The target is a nuclear transport factor 2 family protein from Pseudomonadota, possibly a single domain of it. Its site spreads over helices, strands and loops, mixing charged side chains with hydrophobic ones. All structures and binding effects here are model predictions, and experiments might show otherwise.

Target sequence: MGDDIQMIVQGEKDIAAAHLSLDLDVLNRLYHPDFIIAQPDGTFENKTDVLASYGSGERHWTLAEVDQLTVKVSGDSGVAFGRWRAIGINKELHFNYAAKFCSVWVKTNHGWQNFAYQSCEIPFE

Starting design, an 83-residue minibinder: MGFLDKEDREKHRKFGEKAVRLIKEGRLEEFRKLVEEYAKEPGSKKKALLLILHELYQEAKKDENFDPEKALKVVEKVIKELQ

A model of the two together, with the target as the first chain:
């Protein structure tokens, strides 16, 4: 259904916007309980790790955007490819990061949820 | 996406694991003190709640005799009392 694609597109945008607002309720709703991410440093993190990275008071973003989204859905599974760009401060250190990503979404009784994520770093533009 | 350095990751994982263990063992005063120490900073009460909820979910998957709804009531009471 075309609504499923739009829900995933909106989910990606809502996750990005929640970085700016540090809205843990949005992030908790959109991340699947069994979520896994392969981080750029080579580690796997789960939903607990991801939620713990927000709302610390020591990390905040001034840019958090997704664009160039391509979403495909097959049944209750979806994938999104896109570009992530972020600028912020973590423990007084400025950072920026840009990447092309693939994220996996699954449709559950609670709606579409982000199930897995990995990215490849690209030059920040 | 956010990510954690190794020290922060170990800290939050250990908090969640200990919290669930204390709840299961009925050691509620120790649980309260653990949450109180973790949630000293503004905004950290919501984070503590969500981390504990995730760990309760994981425990319920592993232990069919574990009642996550009863445990949740304890967590909510403790979090409210820390205000």
């Amino acid at each position: 259904m075309g609504d499923d694609i739009q829900m995933i597109v909106q989910g990606e945008k809502d996750i990005a916007a929640a970085h700016l607002s540090l809205d843990l309720d949005v992030l908790n709703r959109l991340y699947h309980p069994d979520f896994i991410i392969a981080q750029p440093d080579g580690t796997f993190e789960n939903k607990t790790d991801v939620l713990a990275s927000y709302g610390s008071g020591e990390r905040h973003w001034t840019l958090a955007e997704v664009d160039q989204l391509t979403v495909k859905v097959s049944g209750d599974s979806g994938v999104a490819f896109g570009r992530w760009r972020a600028i912020g401060i973590n423990k007084e250190l400025h950072f920026n990061y840009a990447a092309k990503f693939c994220s996996v979404w699954v449709k559950t009784n609670h709606g579409w949820q982000n199930f897995a994520y990995q990215s490849c770093e690209i030059p920040f533009e | 996406m956010g990510f954690l350095d190794k020290e922060d990751r170990e800290k939050h994982r250990k908090f969640g694991e200990k919290a669930v263990r204390l709840i299961k063992e009925g050691r509620l005063e120790e649980f309260r003190k653990l949450v109180e120490e973790y949630a000293k900073e503004p905004g950290s009460k919501k984070k503590a709640l969500l981390l504990i909820l995730h760990e309760l979910y994981q425990e319920a998957k592993k232990d069919e005799n574990f009642d996550p709804e009863k445990a949740l009531k304890v967590v909510e009471k403790v979090i409210k009392e820390l205000q």

Every mutation is in the binder. Each mutant is made from, and compared with, the current lead, initially the starting design.

## Positions 50 and 57

Are L50K and Y57R predicted to help or harm binding? They harm it severely, leaving no reliable modelled pose. Binder L50 rests against target L24 and N28, and Y57 against target P33. Charged replacements probably suit these uncharged contacts poorly, though either could be responsible.

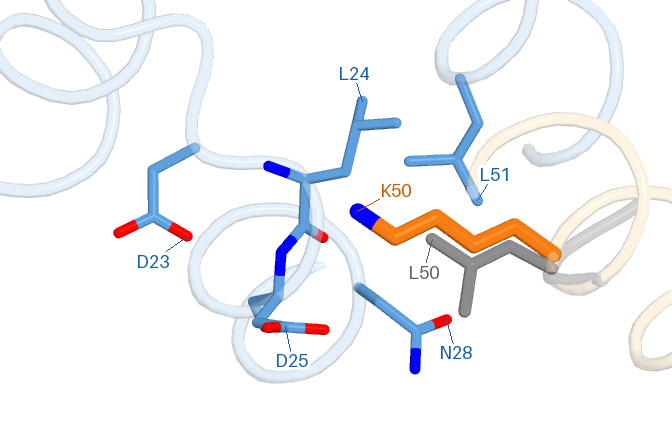
L50K is overlaid on the earlier pose near target L24, N28 and L51, with the old side chain gray, the new one orange and target residues blue. Dashes in these pictures mark polar contacts in a single prediction; a bond that most other predictions lack is treated as absent in the text.

## Position 54

Does H54N hurt or help predicted binding? It helps, and this mutant becomes the current lead. The smaller asparagine keeps histidine's hydrogen bond to target T48 and its packing on target K47, giving up the packing on T48. Binder R13 and Q58 gain hydrogen bonds to the backbone of target F44 and P33, respectively, so the helices may settle more comfortably.

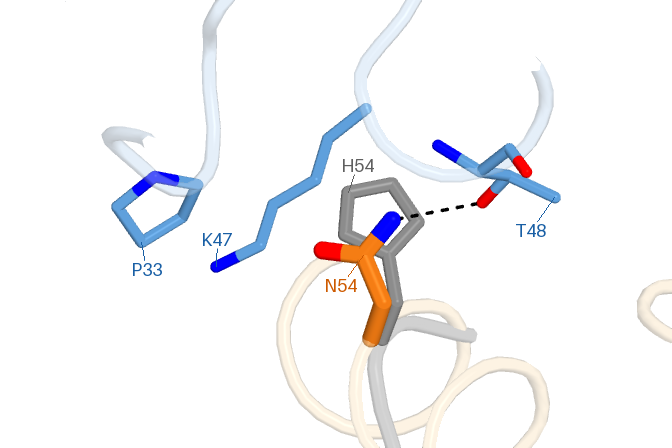
H54N is shown with target P33, K47 and T48.

## Positions 2 and 51

Is there a predicted binding penalty from G2S and L51I? None; they bring a bonus and are carried forward. Serine keeps glycine's backbone hydrogen bond to target Q39. Isoleucine still covers target T48 and A52, while contact with target L51 passes to binder L50. The branched side chain may fit better, but neither mutation is tested alone.

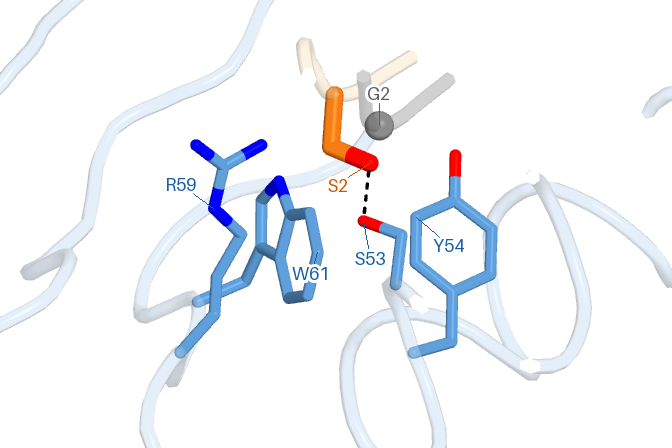
G2S is shown with target S53, Y54, R59 and W61.

## Positions 9 and 51

Are R9W and I51H expected to enhance or reduce affinity? They are expected to reduce it sharply, and no dependable pose emerges. Tryptophan cannot reproduce binder R9's salt bridge to target E45. Histidine puts a polar ring where isoleucine meets target T48 and A52. Either change could explain the loss.

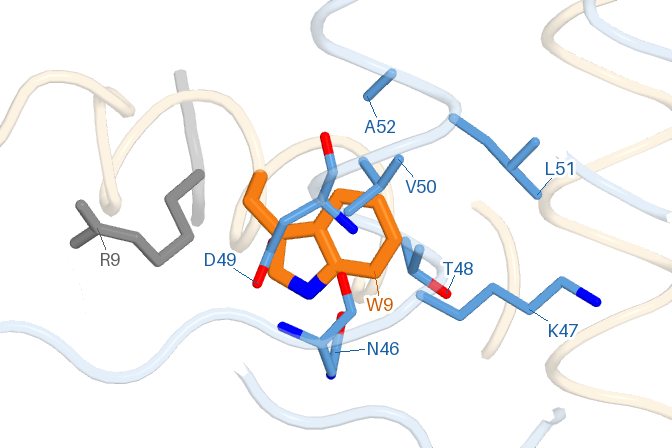
R9W is overlaid on the earlier pose near target T48, D49 and A52.

## Positions 13 and 50

Are R13E and L50E gain-of-affinity mutations? No, predicted affinity falls steeply, with no settled pose. Glutamate at 13 would face target D49 with a like charge, replacing a salt bridge. At 50 it would sit against target L24 and L51, a plausibly costly place for charge of either sign.

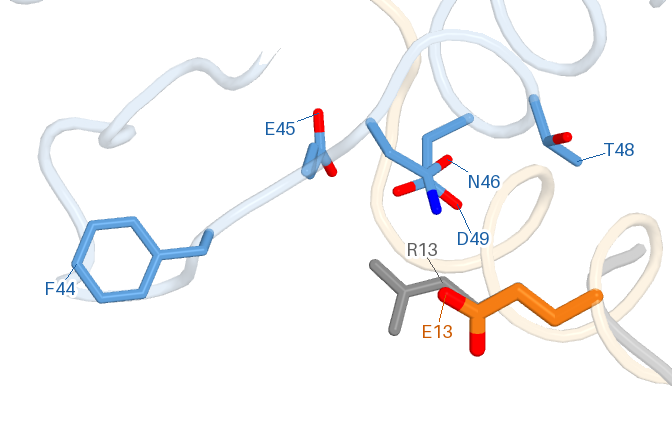
R13E is overlaid on the earlier pose near target F44, E45 and D49.

## Positions 5 and 12

Do D5E and H12Y help or harm modelled binding? They harm it. E5 keeps the salt bridge to target K91 and adds packing there, while Y12 lies on target A52 as histidine does. These contacts do not explain the decline.

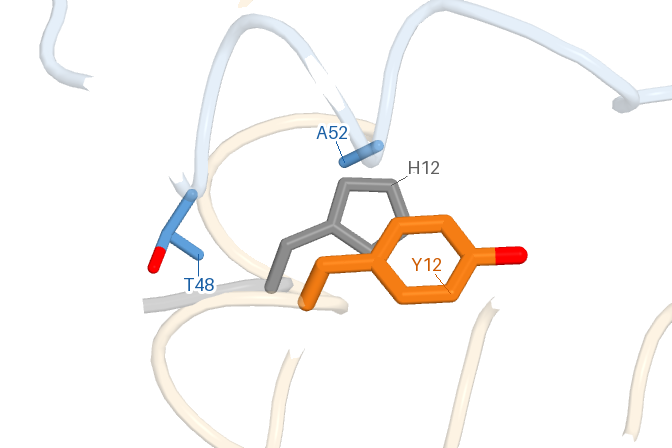
H12Y is shown with target T48 and A52.

## Positions 4 and 55

Would L4F and E55P hurt or help binding? They are predicted to hurt badly, and the binder cannot be placed with confidence. Phenylalanine may crowd the spot L4 occupies against target D49 and S53. Proline removes binder E55's hydrogen bond to target T48 and probably distorts its helix.

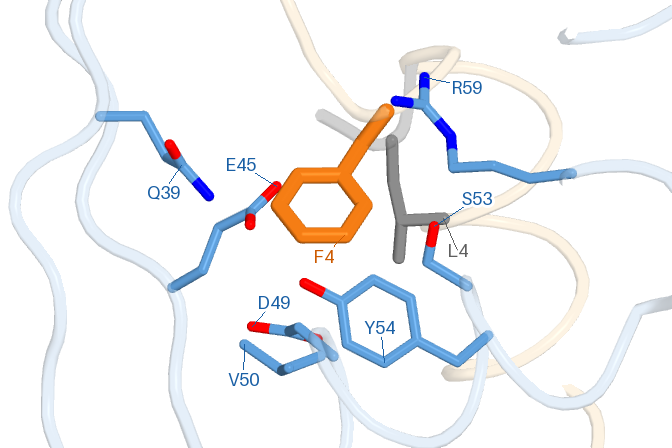
L4F is shown with target E45, D49 and S53.

## Positions 9 and 47

Do R9A and K47M carry a binding penalty? Yes, a large predicted one, with no trustworthy pose. Alanine cannot reach target T43, E45 and D49 as arginine does. Methionine replaces a lysine lying on target A52 and G55. Both mutants lacking R9 fare badly, which suggests it matters, though each has another mutation.

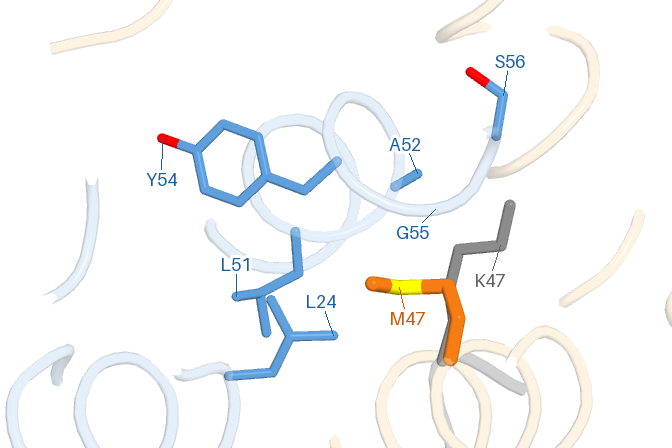
K47M is shown with target L24, A52 and G55.

## Positions 8 and 13

Should D8K and R13L enhance or reduce affinity? The prediction is a steep reduction, with the pose left uncertain. Lysine at 8 would repel target K91, the aspartate's salt-bridge partner. Leucine at 13 can neither pair with target D49 nor donate a side-chain hydrogen bond to the backbone of target F44.

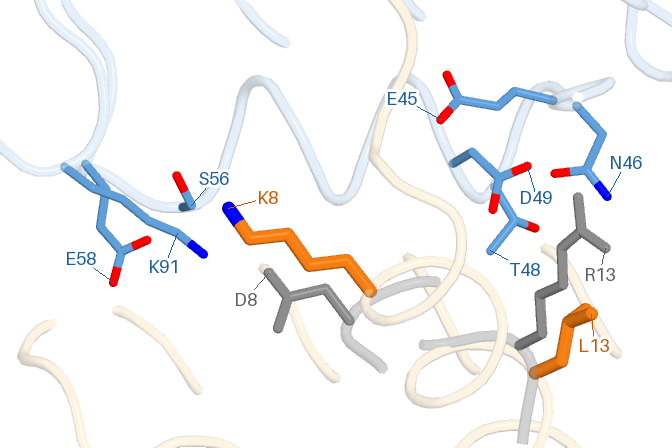
R13L and D8K are overlaid on the earlier pose near target D49, E58 and K91.

## Positions 54 and 61

Do N54L and K61R bring a gain in affinity? No, computed affinity drops heavily, and no convincing pose is found. Leucine removes a polar group beside target K47. Arginine could in principle keep lysine's salt bridge to target D34, so suspicion leans toward N54L, without proof.

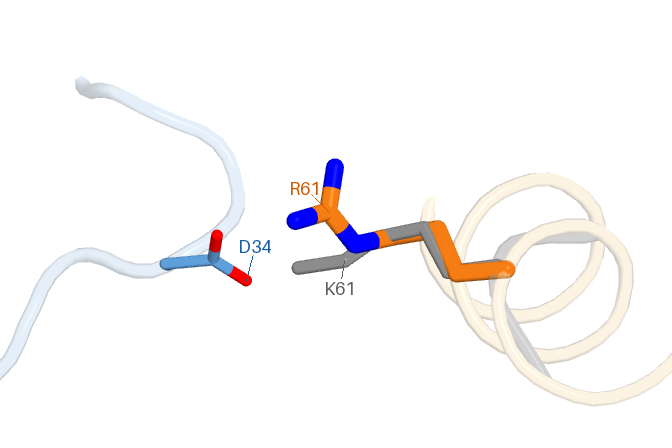
K61R is overlaid on the earlier pose near target D34.

## Position 43

Does G43Q help or harm predicted binding? Neither, really, so the current lead stays. Glycine makes no lasting contact with the target, and glutamine only grazes target G55, apparently too little to matter.

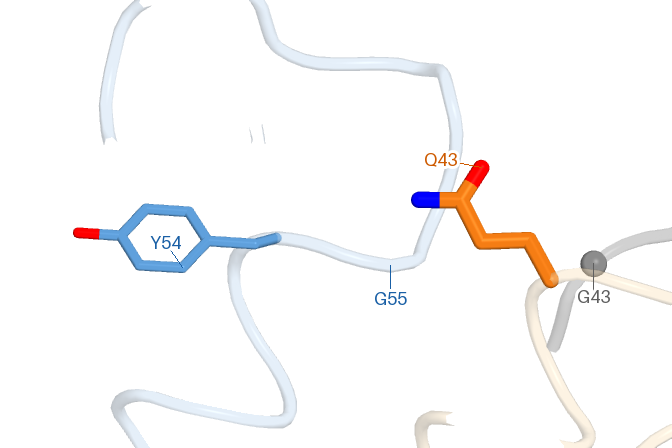
G43Q is shown with target Y54 and G55.

## Positions 12 and 54

Are H12L and N54T expected to hurt or help binding? They are expected to hurt greatly, and the model offers no firm pose. Leucine replaces the ring resting on target A52. Threonine, beside target K47, stays polar but branches near the backbone, which helices tend to dislike. Their effects cannot be separated.

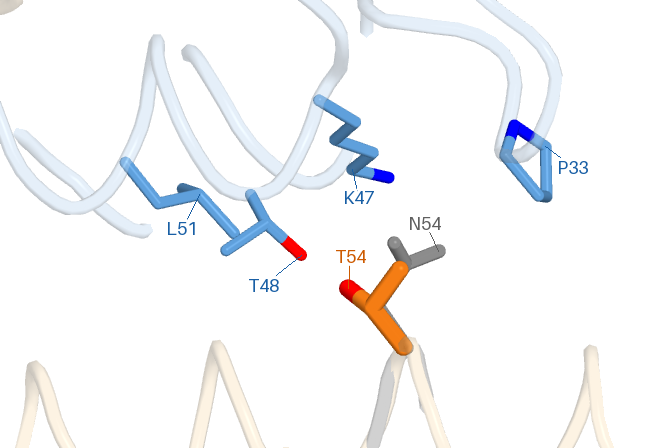
N54T is overlaid on the earlier pose near target P33, K47 and T48.

## Positions 8 and 47

Is any binding penalty predicted for D8E and K47A? None; binding improves in the model, and both join the current lead. E8 keeps the salt bridge to target K91 despite nearing the like-charged target E58, while binder D5 loses its bridge to K91. Alanine trades lysine's packing on target A52 and G55 for a light touch on target L24, L51 and G55. The contacts offer no clear reason for the gain.

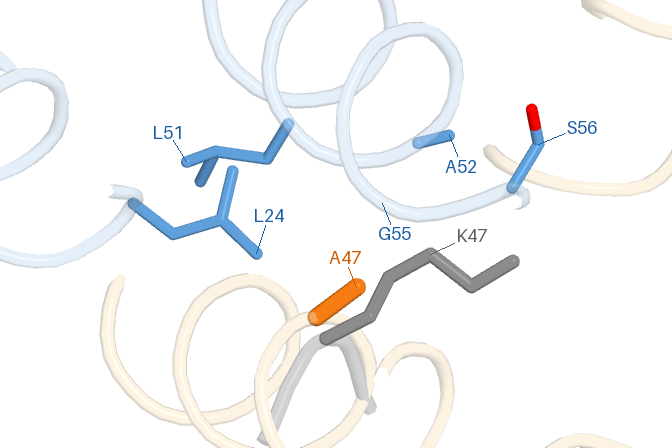
K47A is shown with target L24, L51, A52 and G55.

## Positions 2 and 46

Are S2L and K46H expected to raise or lower affinity? They are expected to lower it. Leucine loses serine's hydrogen bonds to target Q39 and E45, and its backbone bonds to target R59 instead. Histidine still leans on target L24, but exchanges lysine's salt bridge with target D25 for a probably weaker hydrogen bond.

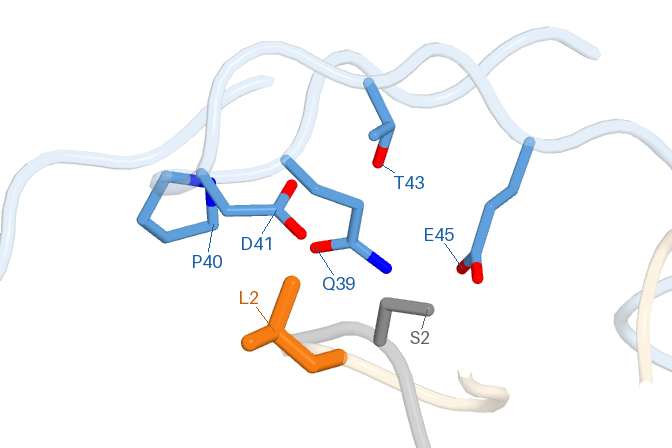
S2L is shown with target Q39, T43 and E45.

## Positions 43 and 53

Do G43Q and L53E together gain affinity? Yes, predicted affinity improves, and both are kept. Where glycine only brushes target L24 and G55, glutamine packs against them and hydrogen-bonds to the backbone of target L22. E53 just reaches target N28, whereas leucine has no stable contact. Since G43Q alone was neutral earlier, the gain may depend on L53E or on the intervening mutations, such as nearby K47A.

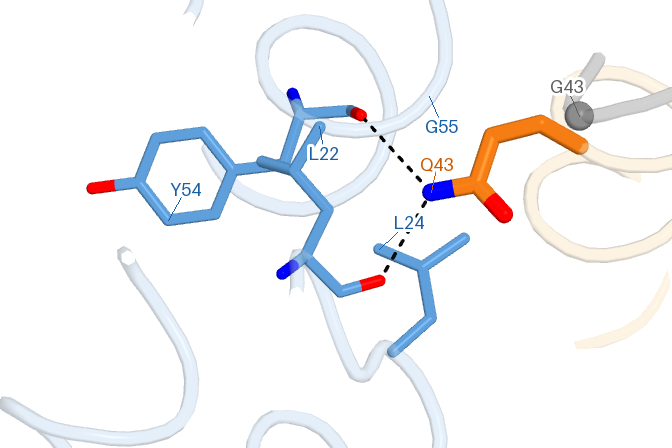
G43Q is shown with target L22, L24, Y54 and G55.

## Positions 3 and 46

Do F3V and K46A help or harm binding in the model? They harm it. The phenylalanine ring lies against target R59, N90 and F95, whereas valine only skims target Q39, E45 and R59. Alanine loses the salt bridge to target D25 and most contact with target L24. Both side chains seem too short.

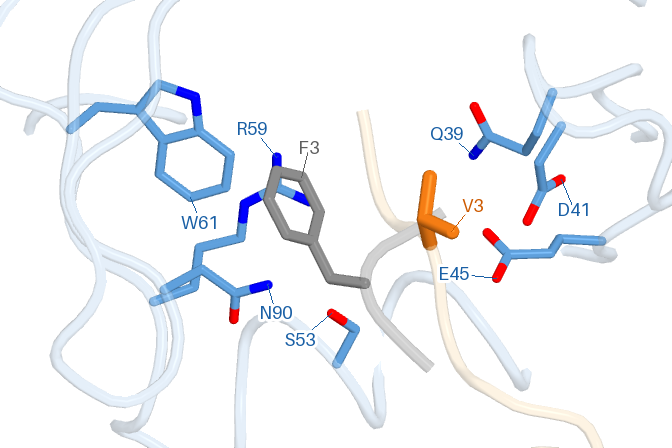
F3V is shown with target Q39, R59, W61 and N90.

## Positions 13 and 47

Do R13L and A47S hurt or help computed binding? They hurt it greatly, although S47 adds a hydrogen bond to the backbone of target L51. Leucine loses the salt bridge to target D49, and binder R9 switches to D49, abandoning target E45. Every mutant lacking R13 does much worse, suggesting that this acidic patch needs both arginines, though R13 is never changed alone.

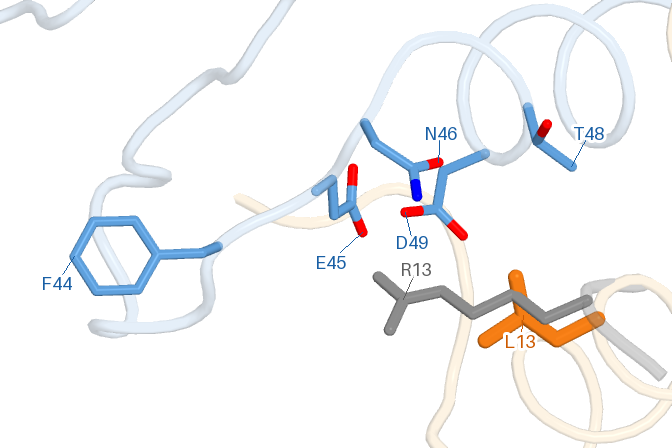
R13L is shown with target E45, N46, T48 and D49.

## Positions 56 and 75

Do L56I and V75A incur a binding penalty? No, they give a predicted bonus and are retained. Neither position has a steady target contact before or after, and binder E55 loses its hydrogen bond to target T48. The contacts do not account for the gain; altered packing within the binder is one possibility.

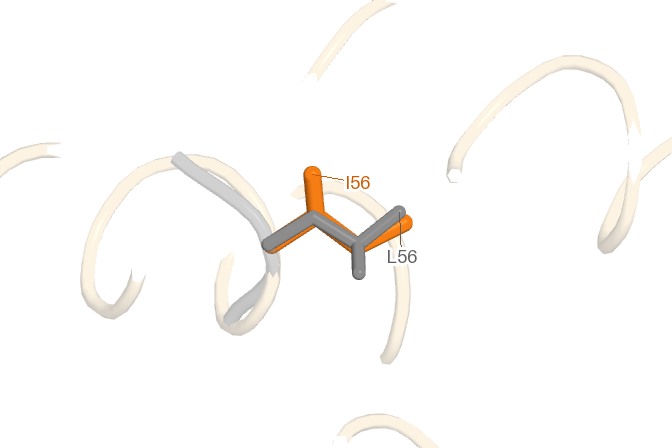
L56I is shown with no target residue close enough to draw.

## What this target wants

The best design carries G2S, D8E, G43Q, K47A, L51I, L53E, H54N, L56I and V75A. Its predicted binding is far better than the starting design's, and its interface is modelled with confidence.

Final sequence: MSFLDKEEREKHRKFGEKAVRLIKEGRLEEFRKLVEEYAKEPQSKKAALLIIENEIYQEAKKDENFDPEKALKVAEKVIKELQ

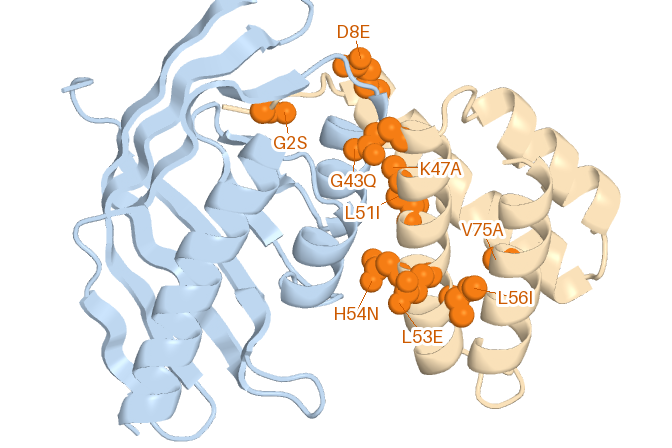
The final complex shows the target pale blue, the binder pale orange and side chains that differ from the start as orange spheres.

The predictions favor complementary charges: binder R9 and R13 against target E45 and D49, an acid at 8 against target K91, and lysines at 46 and 61 against target D25 and D34. They favor hydrophobic L50 and I51 over target L24, T48, L51 and A52, with binder L4 on target D49 and H12 on target A52.

Near the binder's N-terminus, they favor a small polar residue at 2, beside target Q39 and E45, and an aromatic ring at 3, finally resting on target R59 and W61. In the third helix, they favor alanine at 47, asparagine at 54, which ends up against target P33, and glutamines at 43 and 58 bonding to the target's backbone.

The predictions argue against removing either arginine, reversing paired charges, putting charge at 50, shrinking 3 or 46, and placing proline at 55. Most of this evidence comes from paired mutations, so each single-position preference remains an inference.